# Fitting an antibody to a sulfur carrier protein

A protein surface that mixes greasy side chains with charged ones poses an awkward chemical problem. Covering the greasy parts releases water, which is usually favorable, but stripping water from a charge is costly unless a partner takes its place. Such a surface, spread over helix, strand and loop, was the site here on the molybdopterin synthase sulfur carrier subunit from Bacteria candidate phyla.

The binder was an antibody Fv, and a script made each mutant from the running best. Every structure and effect described here came from a computer prediction, with nothing measured.

Target sequence: MNVNVYIPTPFRRATNNKDVVSLDAPDVRGLLDGLEARFEGLRGLVRNEQGEVHHHVNIYVNSEAIESLAGLATSLKDGDEVSIIPALAGGGPALAGGGTPSTRN

Starting design: VH: EVQLQQSGPELVRPGASMKISCKASGYRFTFYYMNWVKQSHGKNLEWIGLILPIGDETSYNQKFKGKATLTVDKSSSTAYMELLSLTSEDSAVYYCARMDGFDELYFGIAYWGQGTTLTVSS VL: QAVVTQESALTTSPGETVTLTCRSSTGAVTTGNYANWVQEKPDHLFTGLIGGTSNRNPGVPARFSGSLIGDKAALTITGAQTEDEAIYFCALWYSPQWVFGGGTKLTVL

Numbering runs sequentially along each chain, without an antibody numbering scheme. Binder residues are marked heavy or light.

In the starting model, heavy Y33, L50, M99 and F107 gathered with light W93 around the target's L88. Heavy F31 rested on target Y6, heavy I54 lay against target Y60 and S63, and heavy R28 formed a salt bridge with target E81.

## 1. Heavy T30K, E104Y and L105F

Predicted binding after heavy T30K, E104Y and L105F was better than that of the starting design. In CDR-H1, heavy T30 had lacked a steady contact, whereas the longer, positive lysine reached target E81. The pose shifted, heavy R28 traded E81 for target D19, and heavy L52 and E57 picked up target Y60, while light P96 left target A89.

In CDR-H3, heavy L105 had grazed target P10 and R104, and neither new aromatic ring found a steady partner. Pairing two acids instead of one plausibly helped, though the replacements could not be credited separately. All three were carried forward.

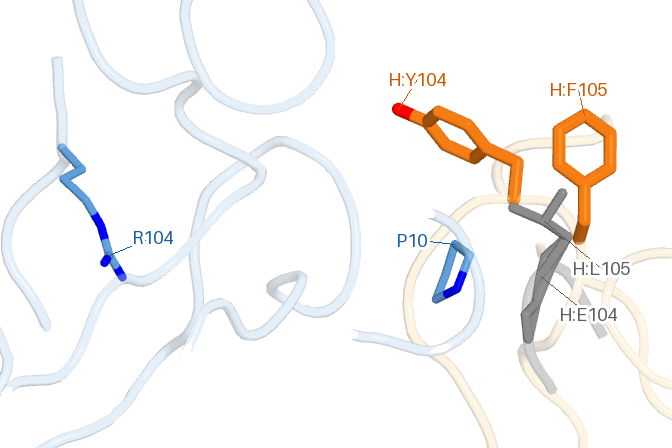
Heavy L105F and E104Y with target P10 and R104, showing old side chains in gray, new ones in orange and target residues in blue. Each close-up shows one of several predicted models, with close polar atoms joined by dashes; the text follows the consensus of the predictions, so the two can differ.

## 2. Heavy F31Y and G101I

The predicted verdict on heavy F31Y with G101I was improved binding. Tyrosine at heavy 31 kept the phenylalanine's contacts with target Y6 and I85 and added S83. In CDR-H3, glycine had offered no side chain, but isoleucine settled against target P10 and P86, whose nonpolar rings suit a hydrocarbon partner.

As the pose adjusted, heavy D103 formed a salt bridge with target R13, heavy F105 reached target P10, and heavy Y104 met target T100. Broader coverage probably explained the gain, although neither replacement was tested alone. This mutant became the running best.

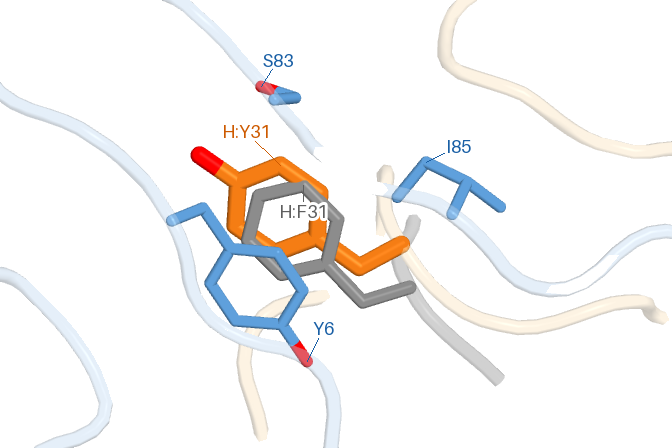
Heavy F31Y with target Y6, S83 and I85.

## 3. Heavy F102H

With heavy F102H, affinity was expected to stay put. This CDR-H3 phenylalanine only brushed target P10, and the more polar histidine did the same. There was apparently little packing to lose, and a new contact between heavy Y104 and target S102 brought no clear benefit. The running best stayed unchanged.

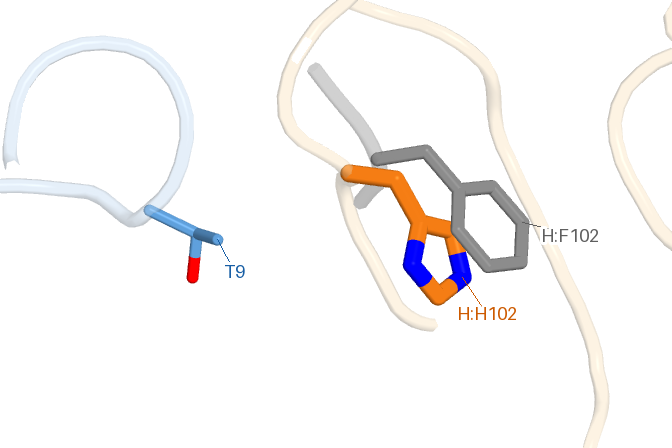
Heavy F102H with target T9.

## 4. Heavy F107H

Heavy F107H behaved in the model as a severely compromised binder. The CDR-H3 phenylalanine had lain against target L88, but histidine held no steady contact. The pose moved, separating heavy F105 from target P10 and heavy Y104 from target T100.

The substitution tolerated at heavy 102 was thus costly here, probably because a smaller, polar ring made a poor wall for the pocket around a leucine. Phenylalanine was retained.

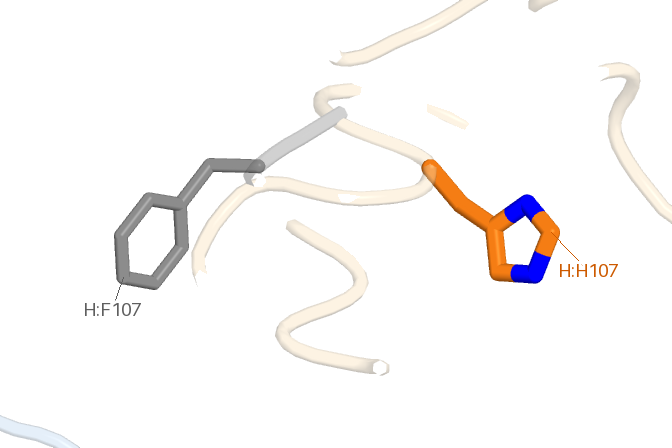
Heavy F107H, with the old binder laid onto the new pose and no target residue near enough to draw.

## 5. Heavy R28K

Computed binding after heavy R28K was on par with that of the running best. Lysine preserved the CDR-H1 salt bridge to target D19 while giving up the arginine's packing on target Y6. Heavy Y104 also left target T100. Positive charge seemed to matter more than the particular group carrying it, but with no gain, arginine stayed.

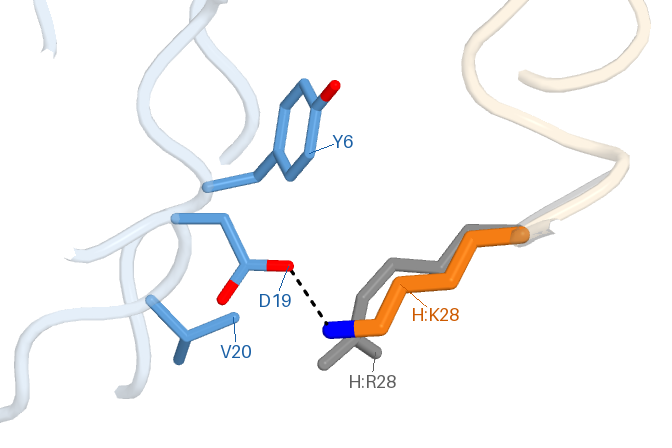
Heavy R28K with target Y6, D19 and V20.

## 6. Light S95M

For light S95M, the modelled verdict was steady binding. The CDR-L3 serine had skimmed target L88, A89 and G91, and the longer methionine packed against A89 and G90. Alanine and glycine offer little surface to bury, which may explain why closer contact earned nothing. The replacement was dropped.

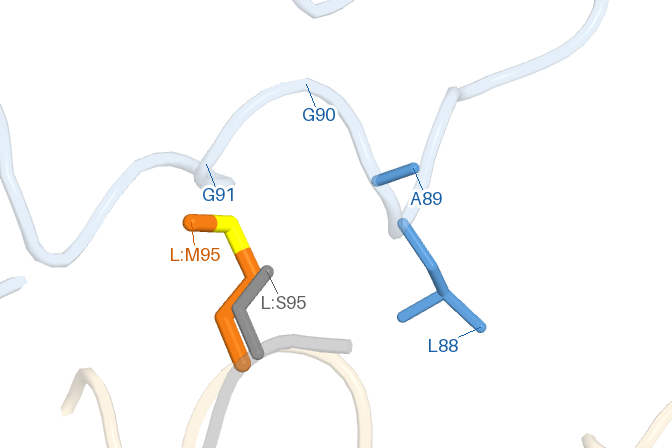
Light S95M with target L88, A89, G90 and G91.

## 7. Heavy Y31I

Heavy Y31I was predicted to decrease affinity. Tyrosine had spanned target Y6, S83 and I85, whereas isoleucine reached only I85, and heavy Y104 lost target T100. Being hydrophobic was apparently insufficient: a short, branched side chain could not cover these strand residues as a broad ring did. Tyrosine remained.

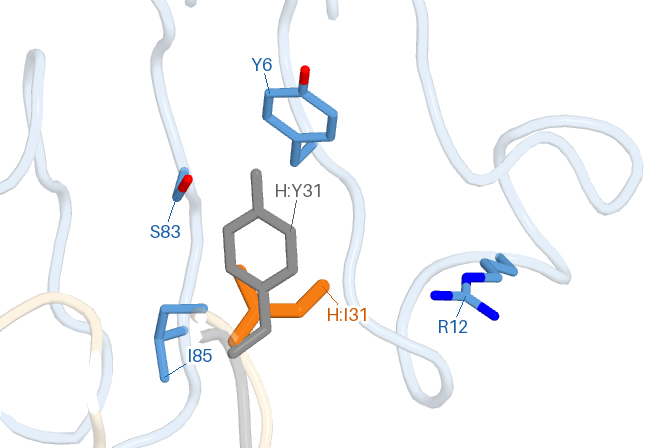
Heavy Y31I with target Y6, R12, S83 and I85.

## 8. Light G32A

Light G32A came out of the prediction as a binder equivalent to the running best. Neither glycine nor alanine at this CDR-L1 position touched the target steadily, so the added methyl group seemingly had nothing to work on. It was not kept.

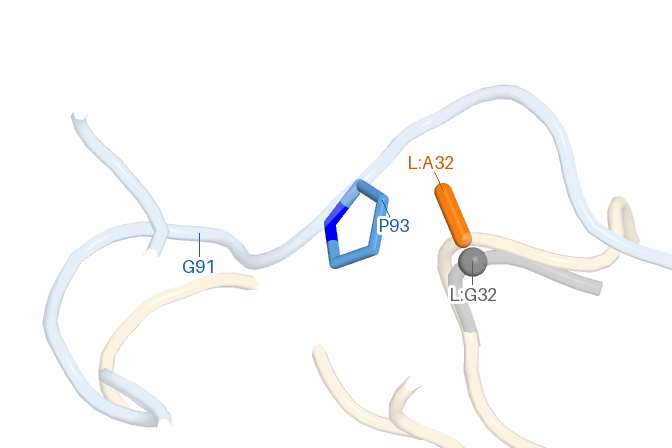
Light G32A with target G91 and P93.

## 9. Heavy Y33W and Y104Q

Predicted binding after heavy Y33W and Y104Q roughly matched that of the running best. Tryptophan in CDR-H1 packed on target L88 as tyrosine had. Glutamine in CDR-H3 exchanged the contact with target T100 for glancing ones along the glycine-rich tail.

In the shifted pose, heavy F102 gained target T9, heavy I101 and F105 lost target P10, and the bridge from heavy D103 to target R13 broke. The contacts did not explain why these losses cost so little. Neither replacement was carried forward.

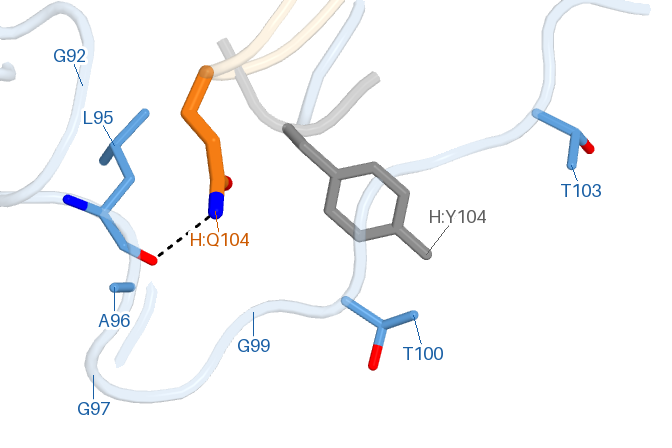
Heavy Y104Q with target tail residues including G92, L95, A96, G99 and T100.

## 10. Heavy R28H and L52I

The computed verdict on heavy R28H with L52I was worsened binding. Histidine, shorter than arginine and mostly neutral, lost both target D19 and Y6. In CDR-H2, leucine had packed on target Y60 and I85, but isoleucine, which branches closer to the backbone, only grazed I85.

The pose shifted, and new hydrogen bonds from heavy Y31 to target S83 and from heavy Y33 to the target P86 backbone did not compensate. The missing charge fitted the lesson of lysine at heavy 28, but either replacement could have been responsible. Both were discarded.

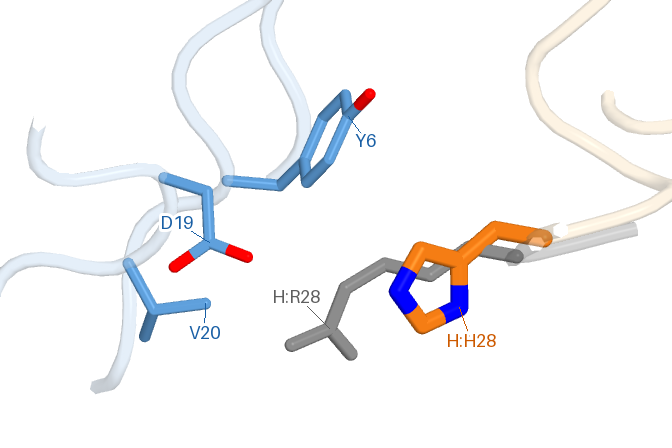
Heavy R28H with target Y6, D19 and V20.

## 11. Heavy Y31E

With heavy Y31E, affinity was expected to fall. Glutamate still touched target Y6 and I85 and hydrogen-bonded to S83. However, the pose moved, heavy R28 switched from target D19 to E81, and heavy F105 lost target F11. Placing a carboxylate against largely nonpolar neighbors probably cost more than the hydrogen bond returned. The running best kept its tyrosine.

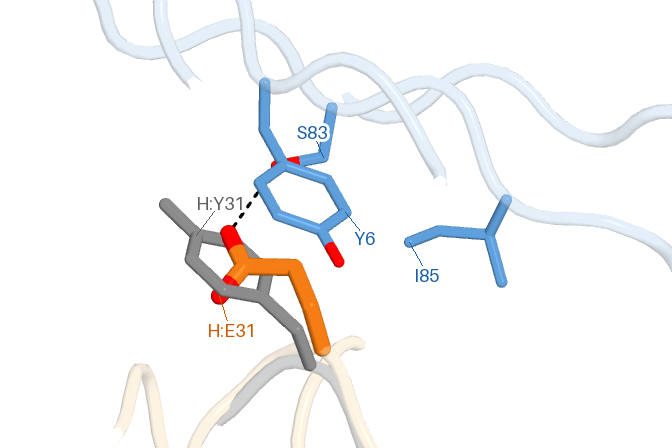
Heavy Y31E with target Y6, S83 and I85.

## 12. Heavy Y33T and Y104I

The mutant with heavy Y33T and Y104I was modelled as a weaker binder. Threonine scarcely reached target L88, which both tyrosine and tryptophan had covered. Isoleucine at heavy 104 contacted target F11 instead of T100, while heavy F105 lost target P10, F11 and P86 and met S102 in the altered pose. A thinner pocket wall and a displaced phenylalanine were both plausible causes, and the pair was set aside.

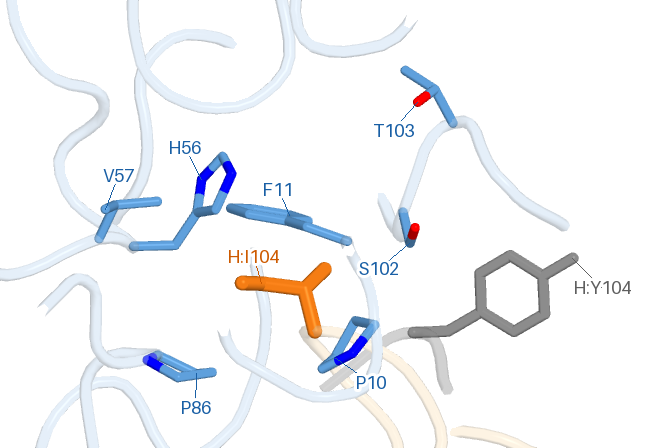
Heavy Y104I with target residues including P10, F11, H56, V57 and P86.

## 13. Heavy F105I

Predicted binding after heavy F105I was worse than that of the running best. The CDR-H3 ring had by now been nestled among target P10, F11, H56 and P86, and isoleucine held none of them. The pose shifted and heavy I101 lost target P10, although heavy F102 gained target T9. Leucine had also made little contact here in the starting design, suggesting that this patch needed an aromatic side chain's reach and flat face. Phenylalanine stayed.

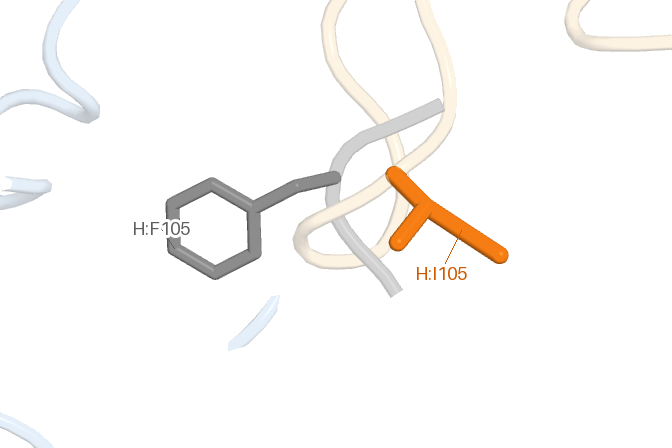
Heavy F105I, with the old binder laid onto the new pose and no target residue within drawing range.

## 14. Heavy Y31F and A110D

For heavy Y31F with A110D, the predicted verdict was poorer binding. Phenylalanine kept all the tyrosine's partners, and heavy 110 in CDR-H3 had no steady target contact before or after. Yet heavy F105 lost target P10 and F11, and heavy Y104 lost target T100. Aspartate may have disturbed the loop indirectly, but its effect could not be separated from removal of the tyrosine hydroxyl. Neither replacement was adopted.

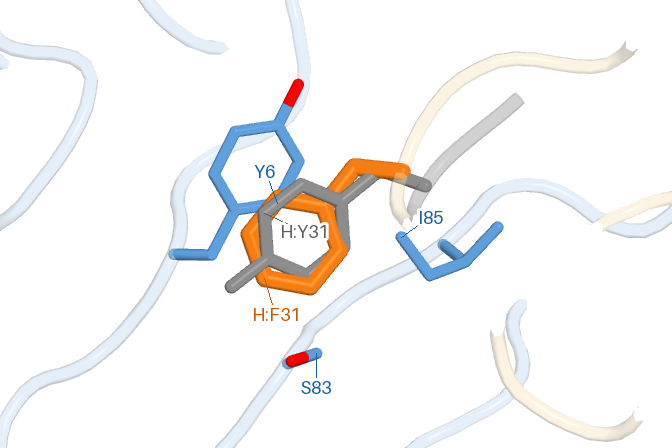
Heavy Y31F with target Y6, S83 and I85.

## 15. Heavy Y31N and L50V

Heavy Y31N with L50V was expected to lower affinity. Asparagine touched target Y6 and I85 and hydrogen-bonded to S83, much as glutamate had. In CDR-H2, the shorter valine barely reached target L88, against which leucine had packed. Heavy F105 again lost target P10 and F11, despite new contacts from heavy Y33 and Y104. Both replacements removed nonpolar surface, a likely cost that could not be divided between them. The running best stood.

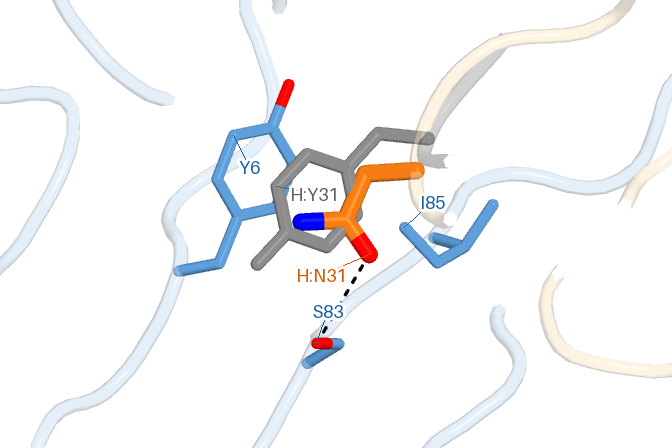
Heavy Y31N with target Y6, S83 and I85.

## 16. Heavy Y106T

Heavy Y106T behaved in the model as an improved binder. The CDR-H3 tyrosine had only brushed target A96, and threonine made no steady contact. The pose shifted, heavy E57 packed against target Y60, and heavy Y104 left target T100. Removing an underused ring may have let the loop settle, though the contacts alone did not explain the gain. The replacement was kept.

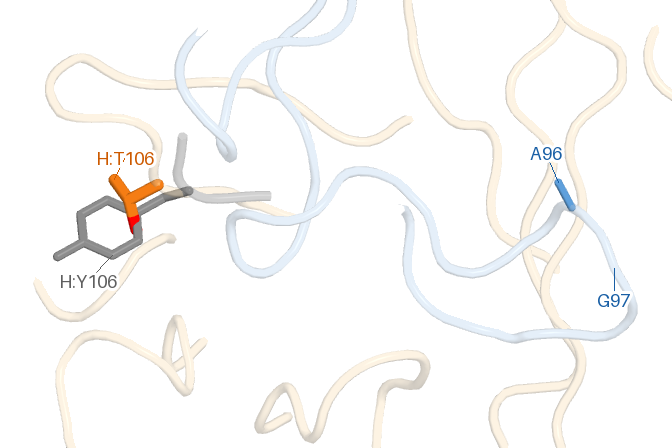
Heavy Y106T with target A96 and G97.

## The resulting design

The best design overall carried heavy T30K, F31Y, G101I, E104Y, L105F and Y106T, with the light chain unchanged. Its predicted binding was far better than the starting design's, and its modelled interface was moderately confident.

Final design: VH: EVQLQQSGPELVRPGASMKISCKASGYRFKYYYMNWVKQSHGKNLEWIGLILPIGDETSYNQKFKGKATLTVDKSSSTAYMELLSLTSEDSAVYYCARMDIFDYFTFGIAYWGQGTTLTVSS VL: QAVVTQESALTTSPGETVTLTCRSSTGAVTTGNYANWVQEKPDHLFTGLIGGTSNRNPGVPARFSGSLIGDKAALTITGAQTEDEAIYFCALWYSPQWVFGGGTKLTVL

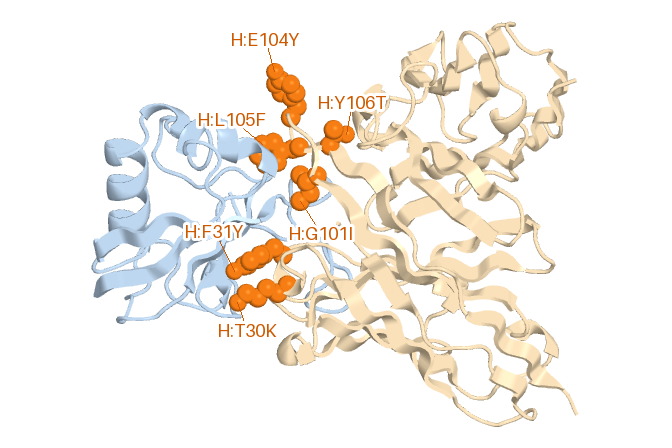
The whole final complex, with the target in pale blue, the binder in pale orange and side chains that differ from the start as orange spheres.

## What the predictions favored

The predictions favored a nonpolar enclosure for target L88, built from heavy F107, heavy M99, light W93 and an aromatic at heavy 33. They also favored a ring at heavy 105 against target F11, H56, V57 and P86, with heavy I101 covering P10 and P86. On the strands, tyrosine at heavy 31 suited target Y6, S83 and I85, while heavy L52, I54 and E57 surrounded target Y60.

Charge was paired in the best model: heavy R28 with target D19, heavy K30 with target E81, and heavy D103 with target R13. Lysine served equally at heavy 28, and the R13 bridge appeared less essential.

Extra contact with the target's tail brought no clear predicted reward. The replacements to avoid were those that traded a well-seated ring at heavy 31, 105 or 107 for something smaller or more polar, even when a new hydrogen bond came with it.